Side-chain swaps in an antibody against a GLPGLI family protein

The target is a GLPGLI family protein from Chryseobacterium: MKNFTLIPVLILNSFLYSQQKIEIRIKRIIEFEKSYVFKFKNLKTRKVDYFFSYKKDTCDSGAKICKGKKYVIVMSEFTIPHQNDGNTYLMQIDDFTLPSDYKLYYSDNVKGLYVCK

The starting antibody Fv, numbered sequentially along its heavy (H:) and light (L:) chains, is: VH: EVQLLESGGGLVQPGGSLRLSCAASGFDFDDFSMSWVRQAPGKGLEWVSSISDSGGTTYYADSVKGRFTISRDNSKNTLYLQMNSLRAEDTAVYYCARQPYYIVDDSSSGGVWGQGTTVTVSS VL: QAVLTQPASLSASPGASASLTCTLRSGINVGNRYIYWYQQKPGSPPQYLLRYYSDSSKQQGSGVPSRFSGSKDASANAGILLISGLQSEDEADYYCMITQNNRLVFGGGTKLTVL

Co-folded model of the target and the binder:
Amino acid sequence: MKNFTLIPVLILNSFLYSQQKIEIRIKRIIEFEKSYVFKFKNLKTRKVDYFFSYKKDTCDSGAKICKGKKYVIVMSEFTIPHQNDGNTYLMQIDDFTLPSDYKLYYSDNVKGLYVCK
Amino acid sequence: EVQLLESGGGLVQPGGSLRLSCAASGFDFDDFSMSWVRQAPGKGLEWVSSISDSGGTTYYADSVKGRFTISRDNSKNTLYLQMNSLRAEDTAVYYCARQPYYIVDDSSSGGVWGQGTTVTVSS
Amino acid sequence: QAVLTQPASLSASPGASASLTCTLRSGINVGNRYIYWYQQKPGSPPQYLLRYYSDSSKQQGSGVPSRFSGSKDASANAGILLISGLQSEDEADYYCMITQNNRLVFGGGTKLTVL
């Protein structure tokens, strides 16, 4: 049985990534206290993963994100650097713990429920 | 219509095994984490186990760790609970439940429960 | 100490209001939690009533009458289910629940009697 250590994303500093332009379809939108978590399908790879946005951020203008709709979103993958301490690290956003078989993304151009122009 | 239907309950001796199934319909099963919750006769609700939407992450109550295994088959829209080394205190109605995150545009998001299946562990 | 504590029973008259409390253990702040409420009648599975975080972040379950409402008492570290205009069919067991690291944590339940 693996040991699990939770790492809240709001506390994490500095997982640096290349941004990727990803064509997606939204499968599910989950609302938490301070964030939205989006389950999506990558339209090229067919993989299903997650990205999130903060509720406090706003767009001047943008397209509302809706279940089943397609978007092109510029996103960066969050990663946890490898730790040689025998622990398994999990990402947490509010009360959402990312399942270990999914990747977590963040996008500068998604704020609240909107893809910003 | 969103539905969850449990089966596989029955009478079993202490130390025995049982496999519960929960058939899901009316929603995209592979989008949701799922849980088993049980209720002993005359007692309250007790969380037993949860499984992530993909099946890749599982969680267990301390009272069942090492004896129970939660699993799912997303191609069949079915949740399972394998119960081994059963004890008298495992006697309960077992409910299948969709984990209650608030889903935007889904008014049922706090509570989709099955009707339950009864497990009786008795010598 | 239990994570969620509910009184075992409560009685109230038809037409009155009942206030059901769900007190969180020291170290868990009610202000940072969605509180879920469920009704259960004998022989039936639990039924989702509502969830409450704040007046701006709450949800009524489908078909649940507006006389059921949620609130919090921060000084008591408690979630509250208010049932106004009590009817005989409101006689049931009521459970509060929070989620914690993908676990479900239930209170012990309150049996509401309408006399």
């Amino acid at each position: 049985m693996k040991n699990f250590t939770l790492i809240p994303v709001l506390i994490l500093n500095s997982f640096l990534y290349s941004q990727q332009k990803i064509e997606i379809r939204i499968k599910r939108i989950i609302e938490f206290e301070k964030s939205y978590v989006f389950k999506f399908k990558n339209l090229k790879t067919r993989k299903v993963d997650y990205f999130f946005s903060y509720k406090k951020d706003t767009c001047d203008s943008g397209a509302k994100i809706c279940k089943g709709k397609k978007y092109v979103i510029v996103m960066s993958e969050f990663t946890i650097p490898h730790q040689n301490d025998g622990n398994t690290y999990l990402m947490q956003i509010d009360d959402f713990t990312l399942p270990s078989d999914y990747k977590l993304y963040y996008s500068d151009n998604v704020k609240g429920l909107y893809v910003c122009k | 219509e969103v539905q969850l239907l449990e089966s596989g309950g029955g009478l079993v001796q202490p130390g025995g095994s049982l496999r519960l199934s929960c058939a899901a319909s009316g929603f995209d099963f592979d989008d949701f984490s799922m849980s088993w919750v049980r209720q002993a006769p005359g007692k309250g609700l007790e969380w037993v186990s949860s499984i992530s939407d993909s099946g890749g992450t599982t969680y267990y109550a301390d009272s069942v760790k090492g004896r129970f295994t939660i699993s799912r088959d997303n191609s069949k829209n079915t949740l399972y609970l394998q119960m081994n080394s059963l004890r008298a205190e495992d006697t309960a109605v077992y409910y299948c439940a969709r984990q209650p995150y608030y889903i935007v545009d889904d008014s049922s998001s706090g509570g989709v429960w099955g009707q339950g299946t009864t497990v009786t562990v008795s010598s | 100490q239990a994570v969620l504590t509910q009184p075992a029973s409560l009685s109230a008259s038809p037409g009155a209001s009942a206030s059901l409390t769900c007190t969180l253990r020291s170290g868990i702040n009610v202000g940072n939690r969605y509180i879920y409420w469920y009704q259960q009648k004998p022989g039936s599975p639990p039924q989702y009533l509502l969830r409450y975080y704040s007046d701006s972040s709450k949800q009524q379950g489908s078909g649940v009458p507006s006389r059921f409402s949620g609130s919090k008492d921060a000084s008591a570290n408690a979630g509250i289910l208010l049932i106004s205009g009590l009817q005989s069919e409101d006689e049931a067991d009521y459970y509060c629940m929070i989620t914690q690291n993908n676990r479900l944590v239930f209170g012990g339940g309150t049996k509401l009697t309408v006399l």

Structures and outcomes alike are computed, not measured, with each effect drawn from comparing predicted interfaces.

Problem. H:Ser52, in CDR-H2, rests against the target's Pro99. Is H:Ser52→Trp predicted to improve on the starting design?

Solution. No, it is a step backward. The variant has no reliably modelled placement, perhaps because tryptophan is too bulky here. The start remains the working design.

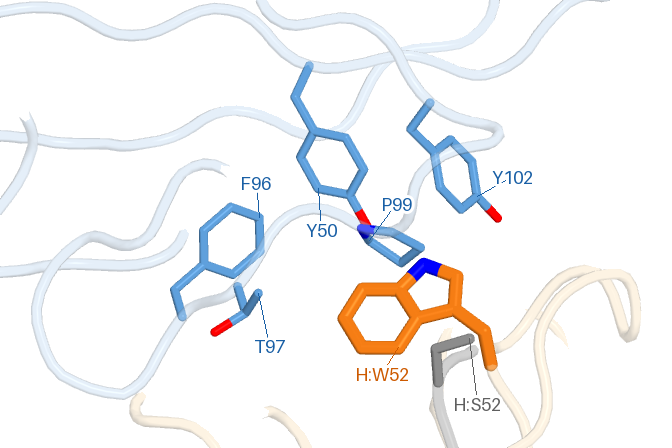
H:Ser52→Trp, with the old side chain gray, the new one orange, and target residues including Tyr50, Pro99 and Tyr102 blue. These views use one predicted model apiece and draw its polar contacts as dashes; the discussion ignores those that don't recur across predictions.

Problem. Nearby H:Ser54 hydrogen-bonds to the target's Asp101. Would H:Ser54→Lys be expected to bind better or worse?

Solution. Worse. Lysine could in principle pair with aspartate, but the predicted complex is uncertain. The position may need a short side chain.

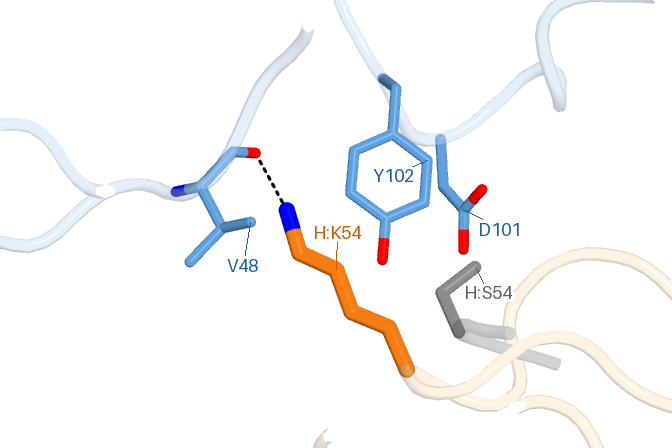
H:Ser54→Lys with target Val48, Asp101 and Tyr102.

Problem. H:Gly56, in the same loop, just grazes the target's Ser100 and Asp101. Should H:Gly56→Tyr count as a predicted gain in binding?

Solution. No, as a loss. No dependable arrangement emerges, and the loop plausibly needs glycine's small size or backbone freedom.

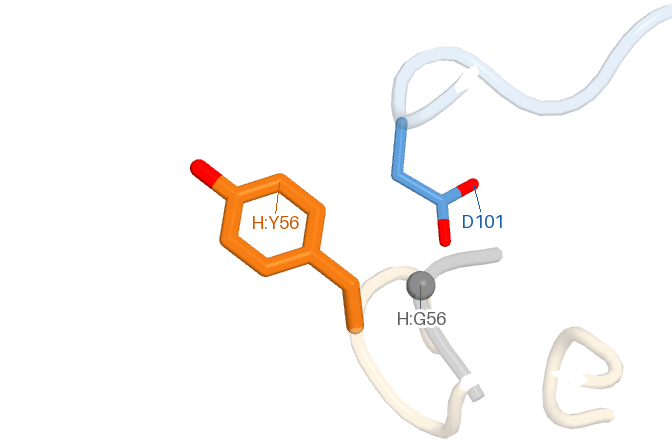
H:Gly56→Tyr with target Asp101.

Problem. H:Ser33, in CDR-H1, makes no lasting contact with the target. Does H:Ser33→Leu help or harm predicted binding?

Solution. It helps greatly and joins the working design. Leucine makes no lasting contact either. Elsewhere, the H:Gly56 backbone bonds to target Asp101, H:Tyr101 meets target Phe96, and L:Tyr34 meets target Asp95. H:Asp53 loses its hydrogen bond to target Tyr102, and L:Arg33 its salt bridge to Asp95. The benefit is probably indirect, perhaps from firmer packing among the binder's loops.

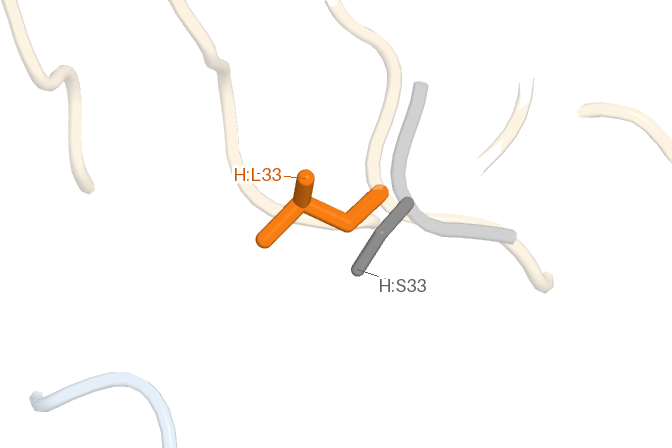
H:Ser33→Leu, with no target residue near enough to draw.

Problem. Its neighbour H:Phe32 lies against the target's Arg28. Is modelled binding better after H:Phe32→Tyr, or not?

Solution. It is worse. The ring still touches Arg28, while H:Asp53 regains its bond to target Tyr102 and loses its close fit against target Lys39. These shifts do not clearly explain the decline.

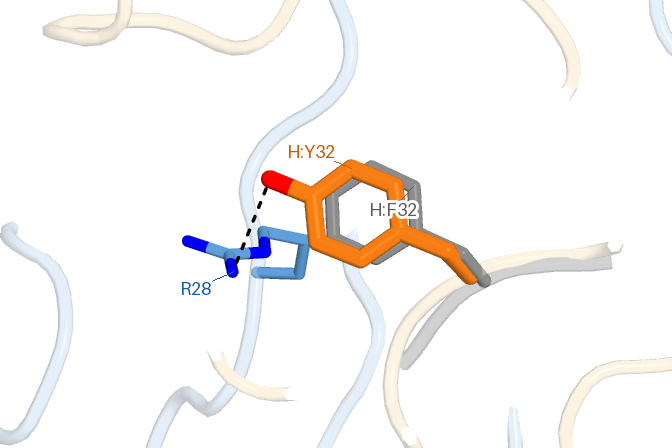
H:Phe32→Tyr with target Arg28.

Problem. H:Gln99, in CDR-H3, has no consistent partner on the target. Does H:Gln99→Asp raise predicted binding?

Solution. No, it falls sharply. Aspartate finds no partner either, and L:Ser54 loses a hydrogen bond to target Glu33. A negative charge at the loop's base may unsettle the surrounding structure.

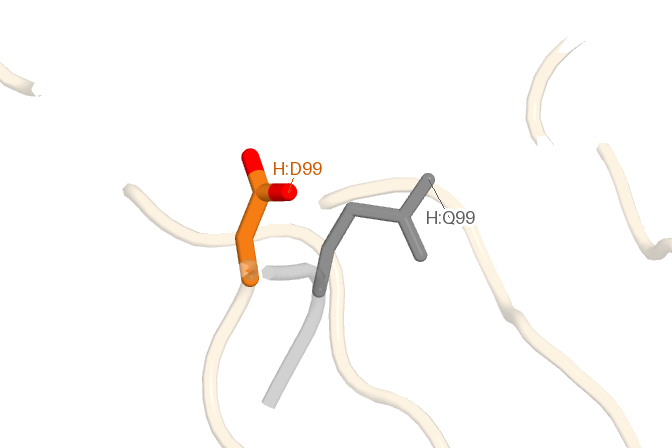
H:Gln99→Asp, with no target residue near enough to draw.

Problem. L:Tyr34, in CDR-L1, touches the target's Phe32 and Asp95. Its hydroxyl bonds to the backbone of target Glu33, and its own backbone bonds to Asp95. Is L:Tyr34→Phe a predicted improvement?

Solution. No, a large step backward, leaving the binder's placement uncertain. Only the hydroxyl is removed, so its bond to Glu33 is probably an important anchor.

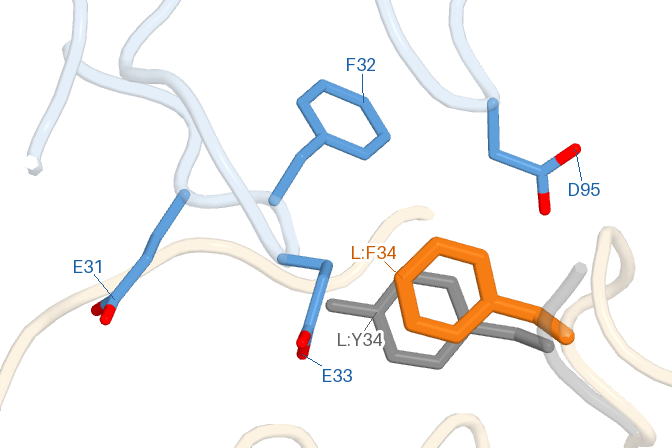
L:Tyr34→Phe, laid onto the earlier design's pose, with target Glu31, Phe32, Glu33 and Asp95.

Problem. H:Ser54 now bonds to target Asp101 and, through its backbone, to target Tyr102. Would H:Ser54→Asn be expected to bind better or worse than the working design?

Solution. Far worse. Asparagine keeps the Asp101 bond and touches Tyr102, but H:Ser52 and H:Gly56 lose their bonds to Asp101. Gains elsewhere, including the restored L:Arg33 salt bridge, do not compensate. As with lysine, a larger side chain seems to disturb this closely fitted loop.

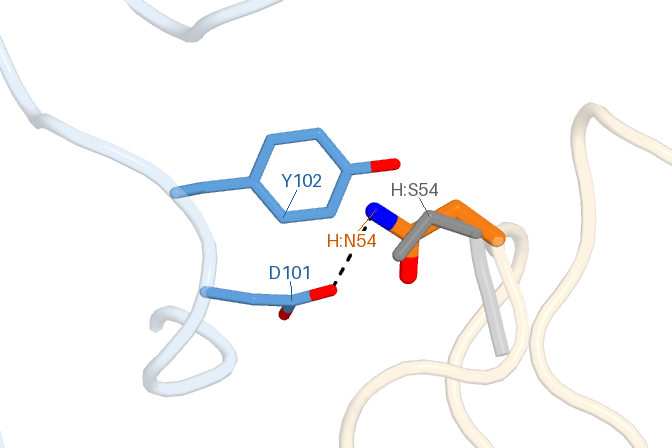
H:Ser54→Asn with target Asp101 and Tyr102.

Problem. H:Asp53, in CDR-H2, forms a salt bridge with the target's Lys39, bonds to its Tyr50 and leans on its Tyr102. Should H:Asp53→Phe count as a predicted gain in binding?

Solution. No, as a heavy loss. No trustworthy complex is modelled. Phenylalanine offers neither the charge nor the hydrogen-bonding oxygens that this site likely requires.

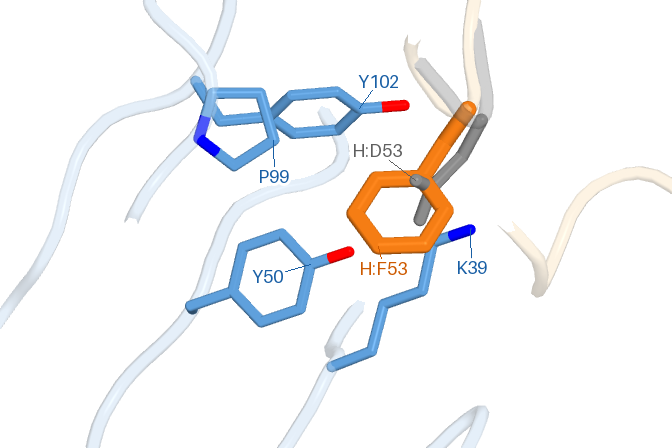
H:Asp53→Phe with target Lys39, Tyr50, Pro99 and Tyr102.

Problem. H:Tyr102, in CDR-H3, lies along the target's Glu31, and their backbones share a hydrogen bond. Does H:Tyr102→Lys help or harm computed binding?

Solution. It helps, and the swap is kept. Lysine preserves both contacts and adds a salt bridge to Glu31, while L:Ser57 gains a bond to target Glu33. Matching the glutamate's charge is the likely benefit.

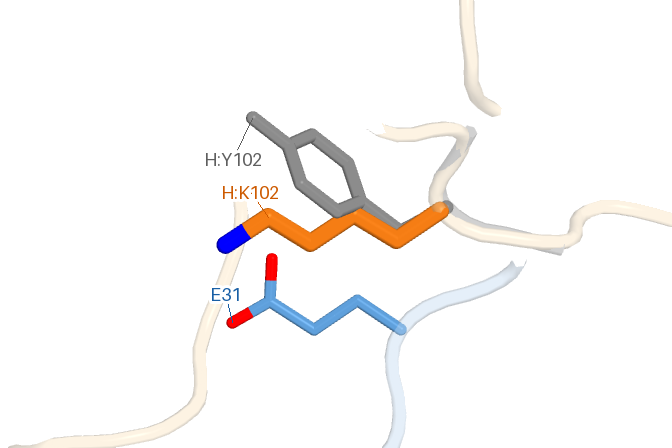
H:Tyr102→Lys with target Glu31.

Problem. With H:Lys102 in place, H:Phe32 still rests on target Arg28. Is predicted binding better after H:Phe32→Tyr in this setting?

Solution. Not better; about unchanged, so phenylalanine stays. Tyrosine only brushes Arg28, and the salt bridge from H:Asp31 to target Lys27 is among the contacts lost. Why these losses cost so little is unclear.

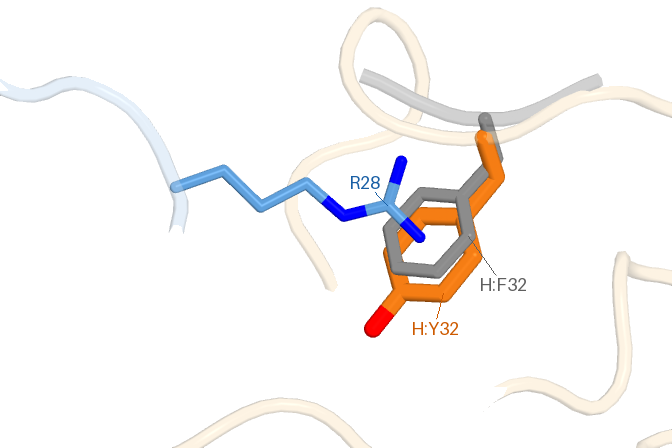
H:Phe32→Tyr with target Arg28.

Problem. H:Ile103, in CDR-H3, sits against the target's Arg28 and Ile30. Does H:Ile103→Leu strengthen modelled binding?

Solution. No, it stays about the same, and the swap is dropped. Leucine touches Arg28 but not Ile30. Arg28 gains a salt bridge with H:Asp28 while losing contacts with H:Asp31, changes that may cancel out.

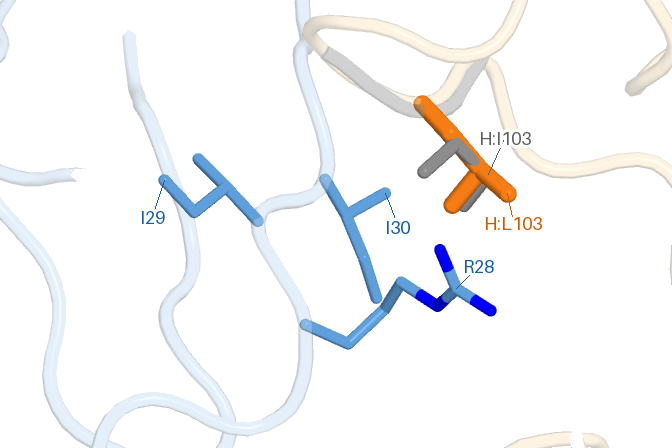
H:Ile103→Leu with target Arg28, Ile29 and Ile30.

Problem. H:Asp31, in CDR-H1, forms salt bridges with the target's Lys27 and Lys39 and also contacts its Arg28. Is H:Asp31→Tyr predicted to improve on the working design?

Solution. No, it is a step backward. Tyrosine touches target Lys27, Arg28 and Lys67 and bonds to the Lys27 backbone, but the salt bridges vanish. On this basic patch, charge apparently matters more than added surface.

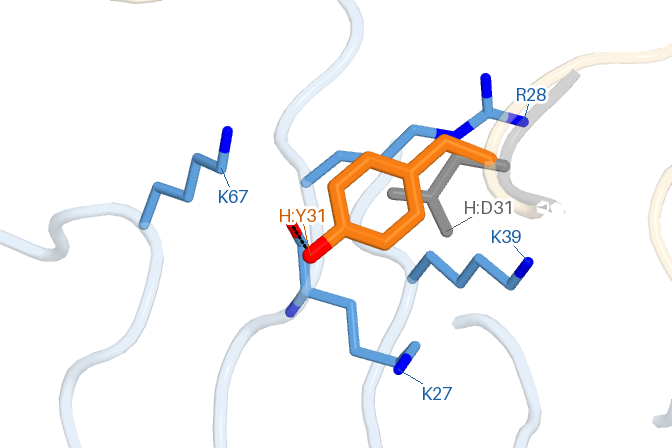
H:Asp31→Tyr with target Lys27, Arg28, Lys39 and Lys67.

Problem. H:Ile103 still presents a hydrocarbon side chain to target Arg28 and Ile30. Would H:Ile103→Asp be expected to bind better or worse?

Solution. Better, and it enters the working design. Aspartate gives up Ile30 but stays against Arg28 and forms a salt bridge with it. H:Gln99 also gains a bond to Arg28, and H:Tyr101 to the backbone of target Asp95. Since leucine made little difference, the charge pairing probably explains the gain.

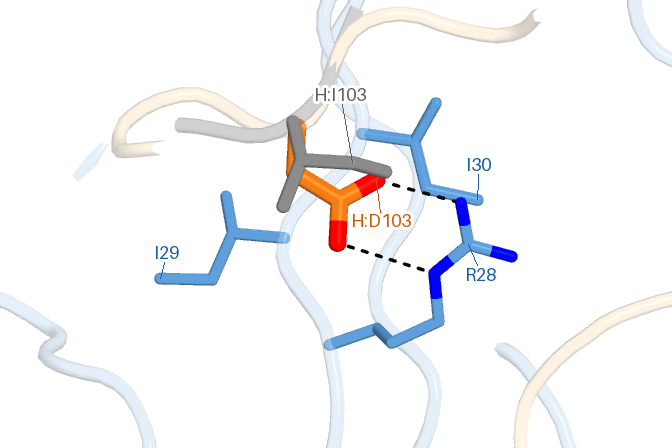
H:Ile103→Asp with target Arg28, Ile29 and Ile30.

Problem. H:Phe32 now shares target Arg28 with H:Asp103. Should H:Phe32→Tyr count as a predicted gain in binding in this trial?

Solution. No, it is neutral and is not kept. Tyrosine lies against Arg28 as phenylalanine does, and no other contact changes. The hydroxyl appears to add nothing.

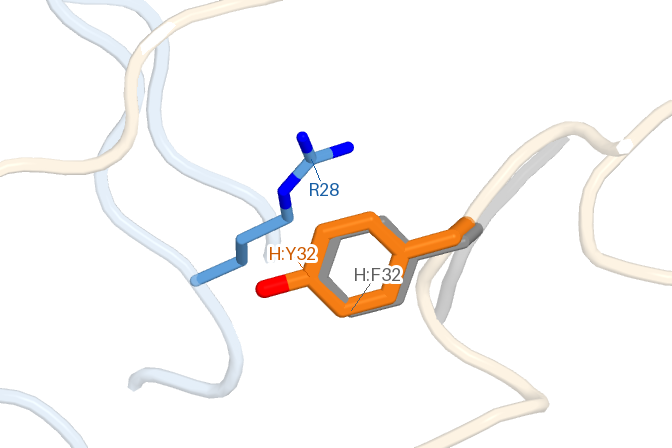
H:Phe32→Tyr with target Arg28.

Problem. L:Ser57, in CDR-L2, nestles against the target's Glu33. Does L:Ser57→Gln help or harm predicted binding?

Solution. It harms it badly. Glutamine leaves Glu33 and only skims target Glu31. Heavy-chain contacts shift too, and H:Asp28 loses a salt bridge to target Lys67. The longer side chain may nudge the whole binder out of position.

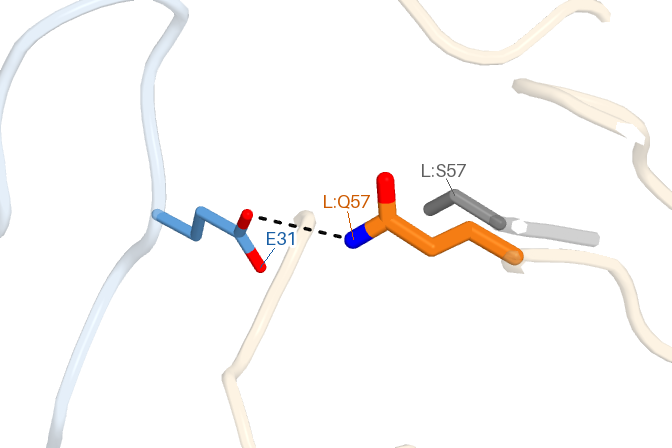
L:Ser57→Gln with target Glu31, the old binder laid onto the new pose.

Problem. H:Gln99 now hydrogen-bonds to target Arg28. Does H:Gln99→Trp raise computed binding?

Solution. No, it stays about the same, so glutamine remains. Tryptophan has no lasting target contact, and the backbone of target Thr97 bonds to H:Tyr101 instead of L:Asn102. Given the earlier aspartate trial, this position seems to tolerate bulk better than negative charge.

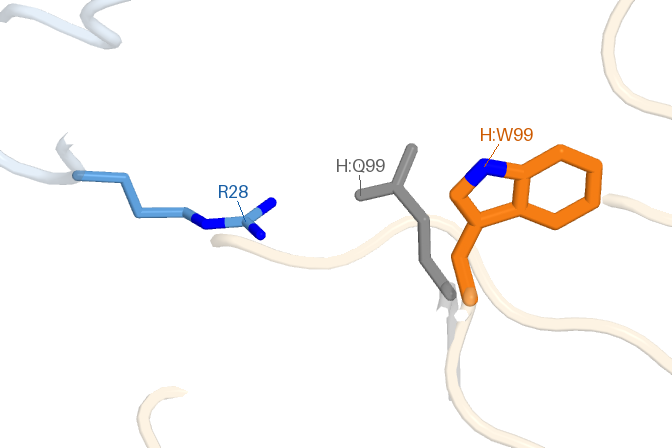
H:Gln99→Trp with target Arg28.

The best design overall carries H:Ser33→Leu, H:Tyr102→Lys and H:Ile103→Asp, and is predicted to bind far better than the start: VH: EVQLLESGGGLVQPGGSLRLSCAASGFDFDDFLMSWVRQAPGKGLEWVSSISDSGGTTYYADSVKGRFTISRDNSKNTLYLQMNSLRAEDTAVYYCARQPYKDVDDSSSGGVWGQGTTVTVSS VL: QAVLTQPASLSASPGASASLTCTLRSGINVGNRYIYWYQQKPGSPPQYLLRYYSDSSKQQGSGVPSRFSGSKDASANAGILLISGLQSEDEADYYCMITQNNRLVFGGGTKLTVL

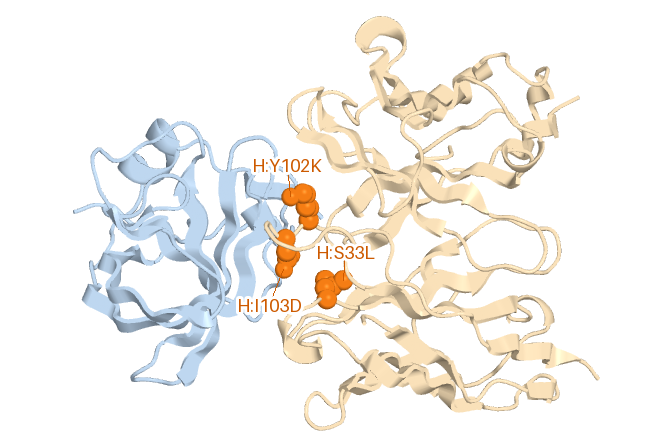
The whole final complex, with the target pale blue, the binder pale orange, and side chains that differ from the start as orange spheres.

The predictions favor a binder that matches this target's charges. Aspartates at H:31, H:53 and H:103 meet the target's basic Lys27, Arg28 and Lys39, while lysine at H:102 meets its Glu31. The backbones of H:Lys102 and H:Val104 pair with the target strand at Glu31 and Ile29, and H:Tyr101 covers the target's hydrophobic Ile30, Phe32 and Phe96.

They also favor small residues where the fit looks close: H:Ser52, H:Ser54 and H:Gly56 around target Asp101, and L:Ser57 beside target Glu33. Tyrosine is preferred at L:34 for its hydroxyl, and leucine at H:33, apparently as indirect support. They disfavor enlarging those small residues, trading H:Asp31 or H:Asp53 for an aromatic ring, and placing aspartate at H:99. Tyrosine at H:32 is neutral at best.